A lysine on one of the target's helices stood out at this site, offering both a positive charge and a long hydrocarbon stem, with an exposed strand running beside it. The target was an HMA domain-containing protein from a Bacteroidales bacterium, and the binder was a 126-residue nanobody. A model's assessment of predicted structures supplied every contact and outcome described here, and none was measured.

Target sequence: MNTDRFIVANMKCNGCANIIKTELSRVDGISEIYIDLTKSEVIVNYASEKLTTNDIAKTLGNIGYPVVS

Starting nanobody: QVQLVESGGGSVQAGGSLRLSCAASGNTSRIRVMGWFRQAPGKEREGVAALITKDGRTYYADSVKGRFTVSLDNAKNTVYLQMNSLKPEDTALYYCAATTVVFLDARLNSEFYDYWGQGTQVTVSA

The two are predicted to dock like this:
Amino acid sequence: MNTDRFIVANMKCNGCANIIKTELSRVDGISEIYIDLTKSEVIVNYASEKLTTNDIAKTLGNIGYPVVS
Amino acid sequence: QVQLVESGGGSVQAGGSLRLSCAASGNTSRIRVMGWFRQAPGKEREGVAALITKDGRTYYADSVKGRFTVSLDNAKNTVYLQMNSLKPEDTALYYCAATTVVFLDARLNSEFYDYWGQGTQVTVSA
């Protein structure tokens, strides 16, 4: 199990946070999702044998919340 | 797929105590936060207390801090709300709610909760 922390763009409202919740909850291999709207932060616990950091970052970008780094 | 059933509501005089229970059943393995909300007549629903199931961290509305305590019995999948020093302004329909994601800065925002009970009435008389 790995833990990654992402700062994302465009997550400015409750509806945005709910979209991220919904879409990440569908990804096989994600076990825990933490969201902090104030920090624009998404923390994900996941199975390292199923997913990479880049897979999660790509998913976030595809749904409209690209990772800011 | 998650059912929440509240109990323990009733009538009490100001200064009294009540303990609410919320039993969760169904597919509860994905629940990450359990919370209590309330709605008084003519008012918007407001968050009262929340608990993160994994680490037991708790959060309270300012209006209830020091008087209310939320707790969890993991073996029974039951969350409790101990309400002490009750005031007439605590009169409301109290709801149990649950969600599958931890919102670290919005723990008492009803918009983020997926599952809701039908509510239990608490009435506090002067």
């Amino acid at each position: 199990m790995n833990t990654d922390r992402f700062i994302v763009a465009n997550m400015k409202c409750n509806g945005c946070a709910n979209i991220i919740k919904t879409e990440l909850s569908r990804v096989d291999g994600i076990s825990e999702i933490y969201i902090d709207l104030t920090k624009s932060e998404v923390i994900v616990n996941y199975a390292s044998e199923k997913l990479t950091t880049n897979d999660i970052a790509k998913t976030l970008g595809n749904i409209g919340y690209p990772v800011v780094s | 797929q998650v059912q929440l059933v509240e109990s323990g509501g009733g009538s009490v005089q100001a200064g009294g105590s009540l303990r609410l229970s919320c039993a969760a059943s169904g597919n509860t393995s994905r629940i990450r936060v359990m919370g209590w909300f309330r709605q008084a007549p003519g008012k918007e629903r407001e968050g009262v207390a929340a608990l993160i199931t994994k680490d037991g961290r708790t959060y309270y509305a300012d209006s209830v801090k020091g008087r209310f305590t939320v707790s969890l019995d993991n073996a029974k999948n039951t969350v409790y709300l101990q309400m002490n020093s009750l005031k007439p302004e605590d009169t409301a329909l109290y709801y149990c709610a649950a969600t599958t994601v931890v919102f670290l800065d919005a723990r008492l925002n009803s918009e983020f909760y997926d599952y809701w009970g039908q509510g239990t009435q608490v009435t506090v008389s002067a």

Numbering ran sequentially along each chain, without an antibody scheme, and all mutations were in the binder. At the start, CDR3 residues Val102 and Leu104 paired their backbones with the target's strand at Ile33 and Ile35. The binder's Val101 and Phe103 lay between that strand and the lysine, Lys21.

The first step combined T99E, T100N and A106Q in CDR3. Thr99 had hydrogen-bonded to the target's Lys21, Thr100 had grazed it, and Ala106 had made no lasting contact. Predicted binding went up, and all three were kept. Glu99 formed a salt bridge with Lys21, Asn100 stayed clear, and Gln106 brushed the target's Asn14 and Leu37. The charge pair may have helped, but no mutation could be credited alone.

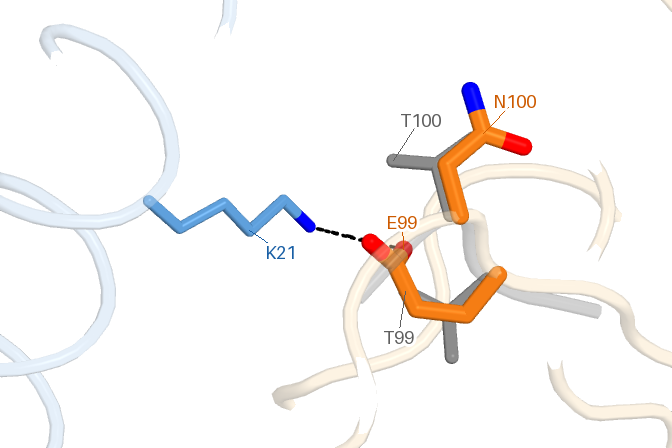
T99E and T100N near the target's Lys21, with old side chains gray, new ones orange and target residues blue. Only one of the repeated predictions is pictured each time, with dashes for its possible hydrogen bonds; the discussion ignores those that don't recur across predictions.

K54R and R57S followed in CDR2, where Lys54 had formed a salt bridge with the target's Glu32 and Arg57 had no steady partner. Carrying both, the binder improved in modelled binding and became the best design so far. Arg54 kept the bridge and also packed against Glu32, perhaps through its broader guanidinium group. Ser57 remained out of contact.

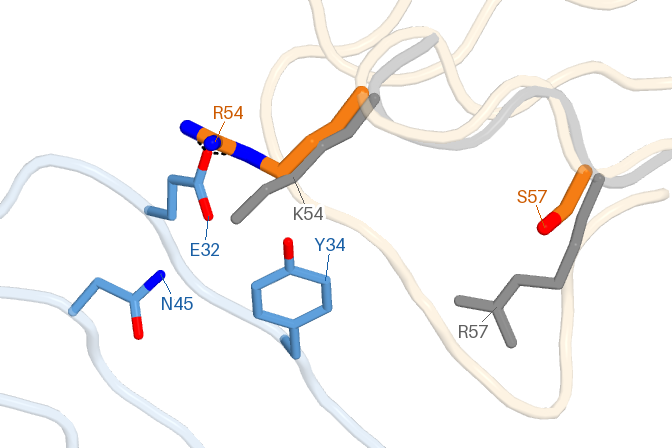
K54R and R57S with the target's Glu32, Tyr34 and Asn45.

E99H and Q106L replaced the glutamate paired with the target's Lys21 and the glutamine skimming Asn14 and Leu37. The binder was predicted to attach far less firmly, and the pair was dropped. The model could not place it reliably, leaving no contacts to show which change mattered.

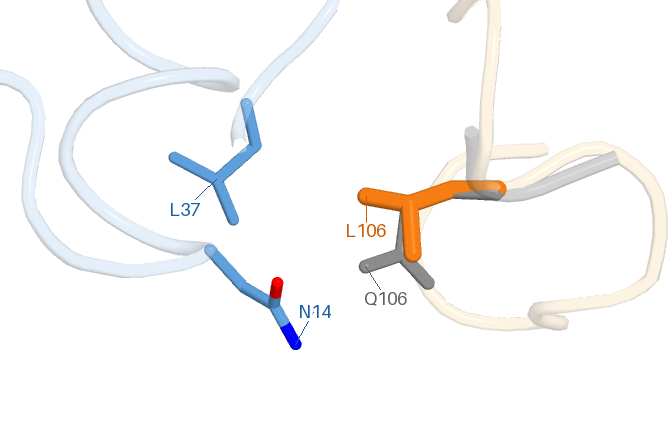
Q106L, laid onto the earlier design's pose, near the target's Asn14 and Leu37.

Next came F103L and D105G. Phe103 had rested on the target's Ala17, Lys21 and Ile35. Asp105 had hydrogen-bonded to Leu37 and Thr38, despite lying near the like-charged Asp36. The prediction was for much less avid binding, and neither was kept. No dependable arrangement emerged. Leucine might have underfilled the ring's space, while glycine would have lost the side-chain bonds and loosened the loop.

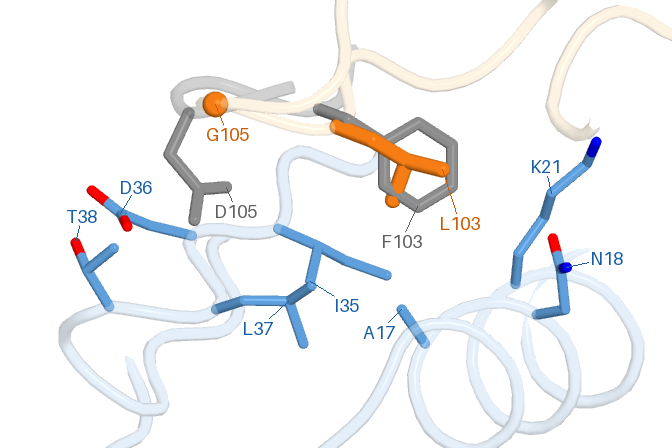
F103L and D105G among target residues including Ala17, Lys21, Ile35, Asp36 and Thr38.

F112T removed a CDR3 ring that had covered the target's Asn14, Ala17 and Asn18. The variant showed a large loss in predicted affinity and was set aside. Thr112 made a backbone hydrogen bond to Lys21, and the binder's Arg32, Arg54 and Gln106 gained bonds to the target's Ser31, Tyr34 and Asn14, respectively. In this background, those apparently did not make up for the lost packing.

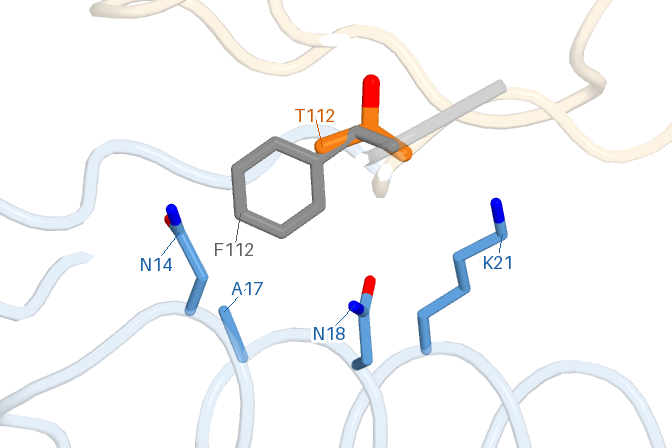
F112T beside the target's Asn14, Ala17, Asn18 and Lys21.

R30G and E99S changed a CDR1 arginine that had grazed the target's Ile30 and the glutamate bridging to Lys21. Computed binding rose, and both were carried forward. Gly30 made no steady contact, and Ser99 only brushed Lys21. Hydrogen bonds appeared from the binder's Arg32 to the target's Ser31 backbone, from Gln106 to Asn14, and from the Phe112 backbone to Lys21, suggesting that the binder had settled differently.

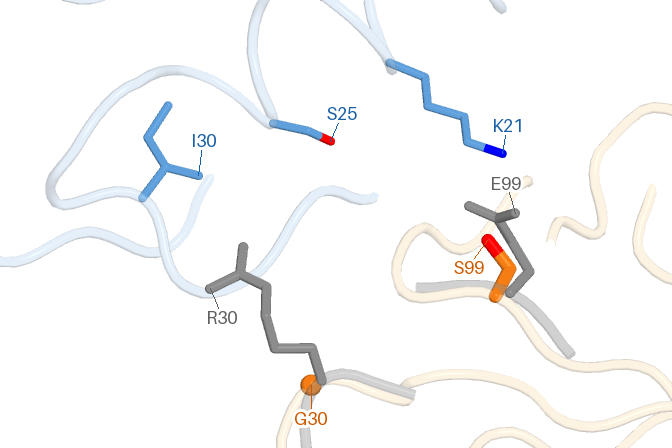
E99S and R30G with the target's Lys21, Ser25 and Ile30.

V101I and D114Y were tried together. Val101 had nestled against the target's Lys21, Ile33 and Ile35, and Asp114 had formed a salt bridge with Lys21. The binder was badly impaired in predicted binding and was discarded. Its position became uncertain, possibly because isoleucine crowded a snug space or because tyrosine removed the lysine's charge partner.

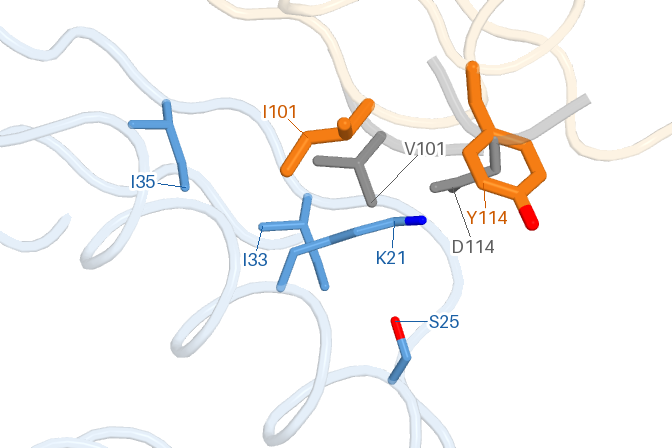
V101I and D114Y near the target's Lys21, Ser25, Ile33 and Ile35.

S99E alone put glutamate back where serine had lightly touched the target's Lys21. The binder was expected to attach less firmly, so serine stayed. The salt bridge returned and the binder's Glu111 packed on the target's Asn14, but the three hydrogen bonds gained with R30G and E99S disappeared. The bridge seemed to cost more in surrounding fit than it supplied.

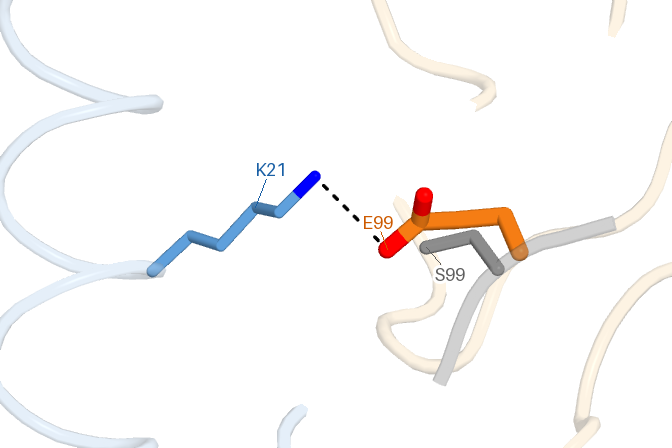
S99E beside the target's Lys21.

V101T and L104M altered the valine against the target's Lys21, Ile33 and Ile35, and the leucine lying over Tyr34 and Asp36. Much less avid binding was predicted, and both were rejected. The model found no convincing complex. A hydroxyl in a hydrophobic spot, or a more flexible side chain over the strand, could have been responsible.

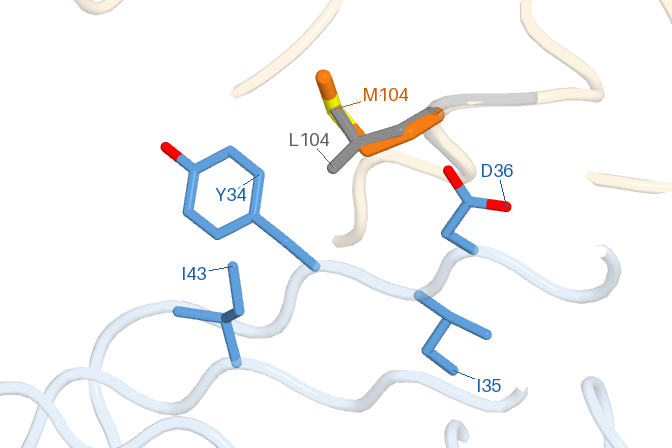
L104M with the target's Tyr34, Ile35, Asp36 and Ile43.

F112T was then repeated on the design carrying Gly30 and Ser99. Here Phe112 had packed on the target's Asn14 and Asn18, with its backbone bonded to Lys21. The binder showed a gain in predicted affinity and became the best design so far. Thr112 merely grazed Lys21, so its contacts did not explain the gain. The opposite results of one mutation suggested that the ring's value depended on position 99, position 30 or both.

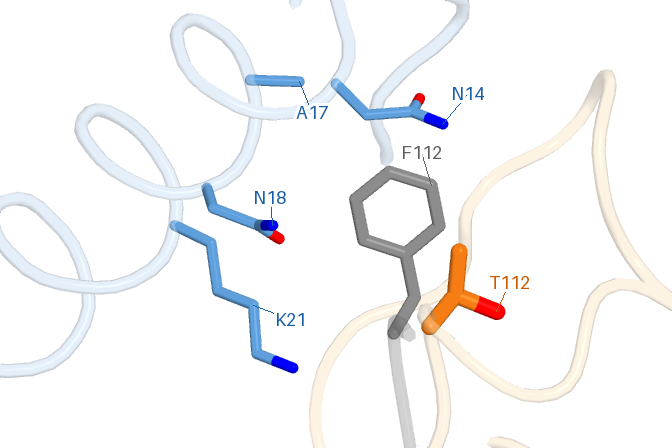
F112T with the target's Asn14, Ala17, Asn18 and Lys21.

V102S and D114K changed the strand-pairing valine, which had packed on the target's Tyr34, and the aspartate bridging to Lys21. Computed binding fell steeply, and neither was retained. No trustworthy placement remained. Serine favors strands less than valine does, and lysine would have put a positive charge beside Lys21, so either could have hurt.

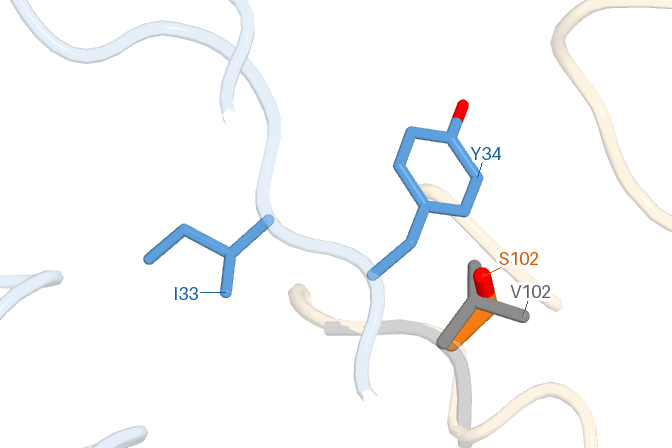
V102S, laid onto the earlier design's pose, near the target's Ile33 and Tyr34.

S99T and D114L changed two neighbors of the target's Lys21, the serine brushing it and the aspartate paired with it. Carrying these, the binder was severely impaired in modelled binding and was dropped. It could not be positioned with confidence. Since the starting design had accommodated Thr99, losing the aspartate was the likelier cause, though it was not tested alone.

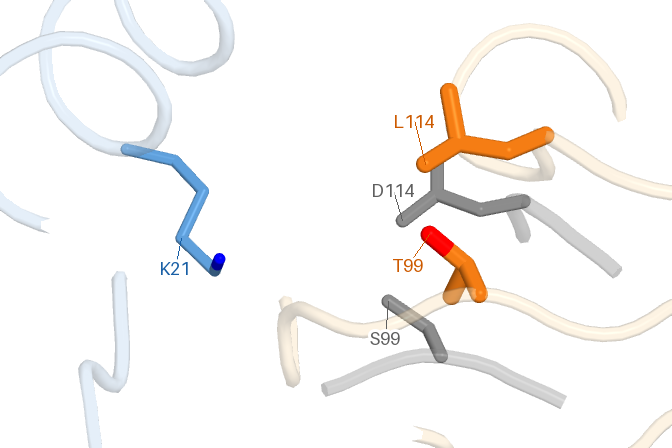
D114L and S99T around the target's Lys21.

S99E was revisited with Thr112 present, again replacing a serine in faint contact with the target's Lys21. The binder was predicted to attach far less firmly, and Ser99 remained. Glu99 bridged to Lys21, and the binder's Arg32 gained a salt bridge with the target's Glu32, so the contacts did not account for the loss. Notably, Glu99 with Thr112 had now fared very poorly with either arginine or glycine at position 30.

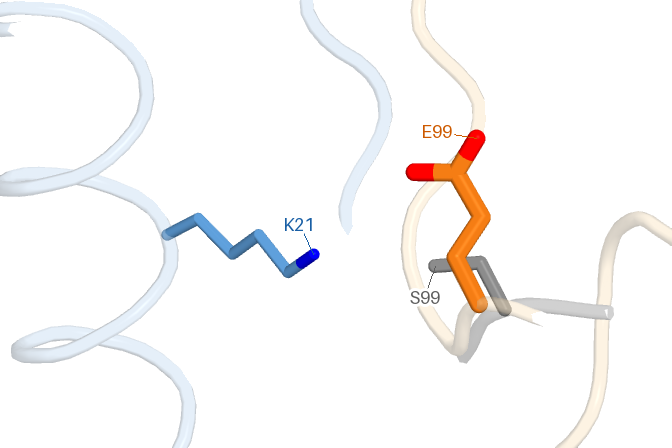
S99E next to the target's Lys21.

G30R in CDR1 and R107P in CDR3 replaced two residues without steady target contacts. More avid binding was predicted, and both were kept. Arg30 hydrogen-bonded to the target's Ile30 backbone, and the binder's Arg32 gained a salt bridge with Glu32, although Asp105 lost its hydrogen bonds to the target's Thr38. Pro107 stayed off the target but may have stiffened the loop. Their contributions could not be separated.

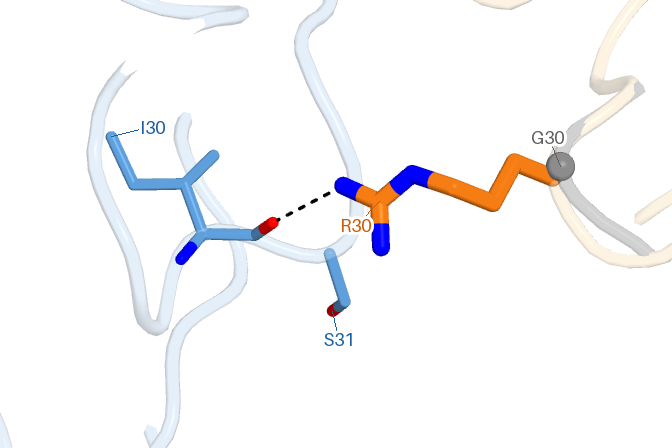
G30R near the target's Ile30 and Ser31.

S99Q and F103Y enlarged the serine grazing the target's Lys21 and the ring packed on Ala17, Lys21 and Ile35. A large loss in affinity was predicted, and the pair was discarded. Gln99 made no lasting contact, while Tyr103 held Lys21 and Ile35 but lost Ala17. The hydroxyl may have displaced the ring, though the glutamine could also have contributed.

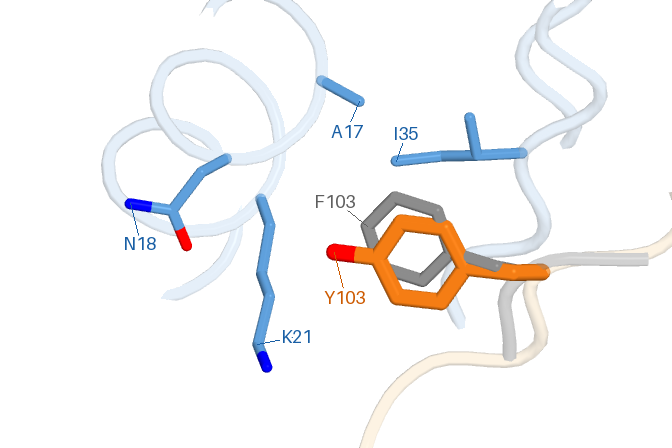
F103Y with the target's Ala17, Asn18, Lys21 and Ile35.

I52N and Q106A replaced a CDR2 isoleucine brushing the target's Tyr34 and the glutamine hydrogen-bonded to Asn14. Predicted binding dropped sharply, and neither was adopted. The model gave no reliable complex. Alanine could not make the glutamine's bond, but it had been present at the start, so lost support from Ile52 was also plausible.

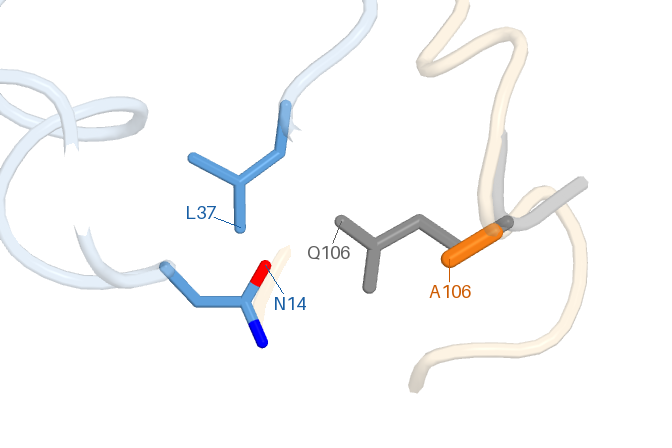
Q106A near the target's Asn14 and Leu37.

R32Q and R54Q neutralized two arginines that had formed salt bridges with the target's Glu32, with Arg32 also bonding to the Ser31 backbone. The binder was impaired in predicted binding, so the arginines stayed. Gln32 still packed on Glu32 and hydrogen-bonded to the target's Ile33 backbone and Tyr34, while Gln54 only skimmed Glu32 and Tyr34. Neutral bonds apparently did not replace the charge pairs.

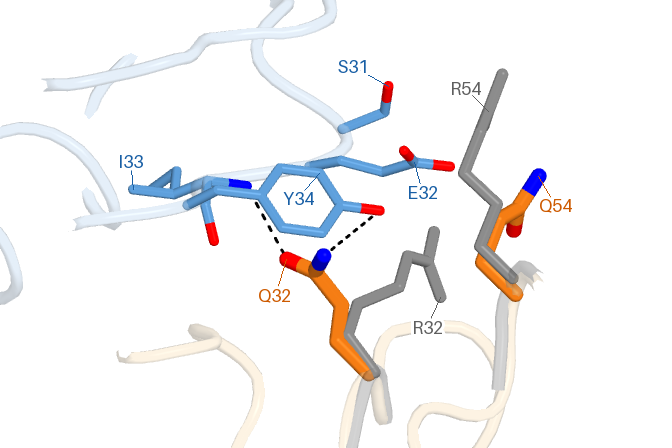
R32Q and R54Q with the target's Ser31, Glu32, Ile33 and Tyr34.

The best design overall came from the G30R and R107P step. It had a confidently modelled interface and far better predicted binding than the start, from which it differed by K54R, R57S, T99S, T100N, A106Q, R107P and F112T.

Final nanobody: QVQLVESGGGSVQAGGSLRLSCAASGNTSRIRVMGWFRQAPGKEREGVAALITRDGSTYYADSVKGRFTVSLDNAKNTVYLQMNSLKPEDTALYYCAASNVVFLDQPLNSETYDYWGQGTQVTVSA

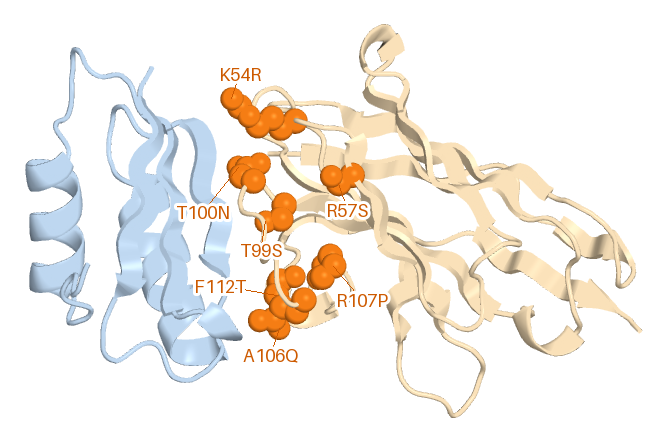
The final complex, with the target pale blue, the binder pale orange and side chains that differ from the start as orange spheres.

The predictions favored a CDR3 that paired with the target's Ile33 and Ile35 through Val102 and Leu104, with hydrophobic Val101 and Phe103 filling the space beside Lys21. Around this core, they favored Asp114 opposite Lys21, arginines at binder positions 32 and 54 for the target's Glu32, and polar Gln106 toward Asn14. Asp105 against the target's Leu37 and Arg30 reaching the Ile30 backbone completed the interface. All these positions were changed only alongside others, so their individual importance remained inferred. The clearest preference was for small serine over glutamate at position 99, and threonine at 112 was favored only with that serine present. The predictions argued against shrinking, enlarging or adding polarity to the hydrophobic core, removing the charges facing Lys21 and Glu32, and assuming that another salt bridge would help.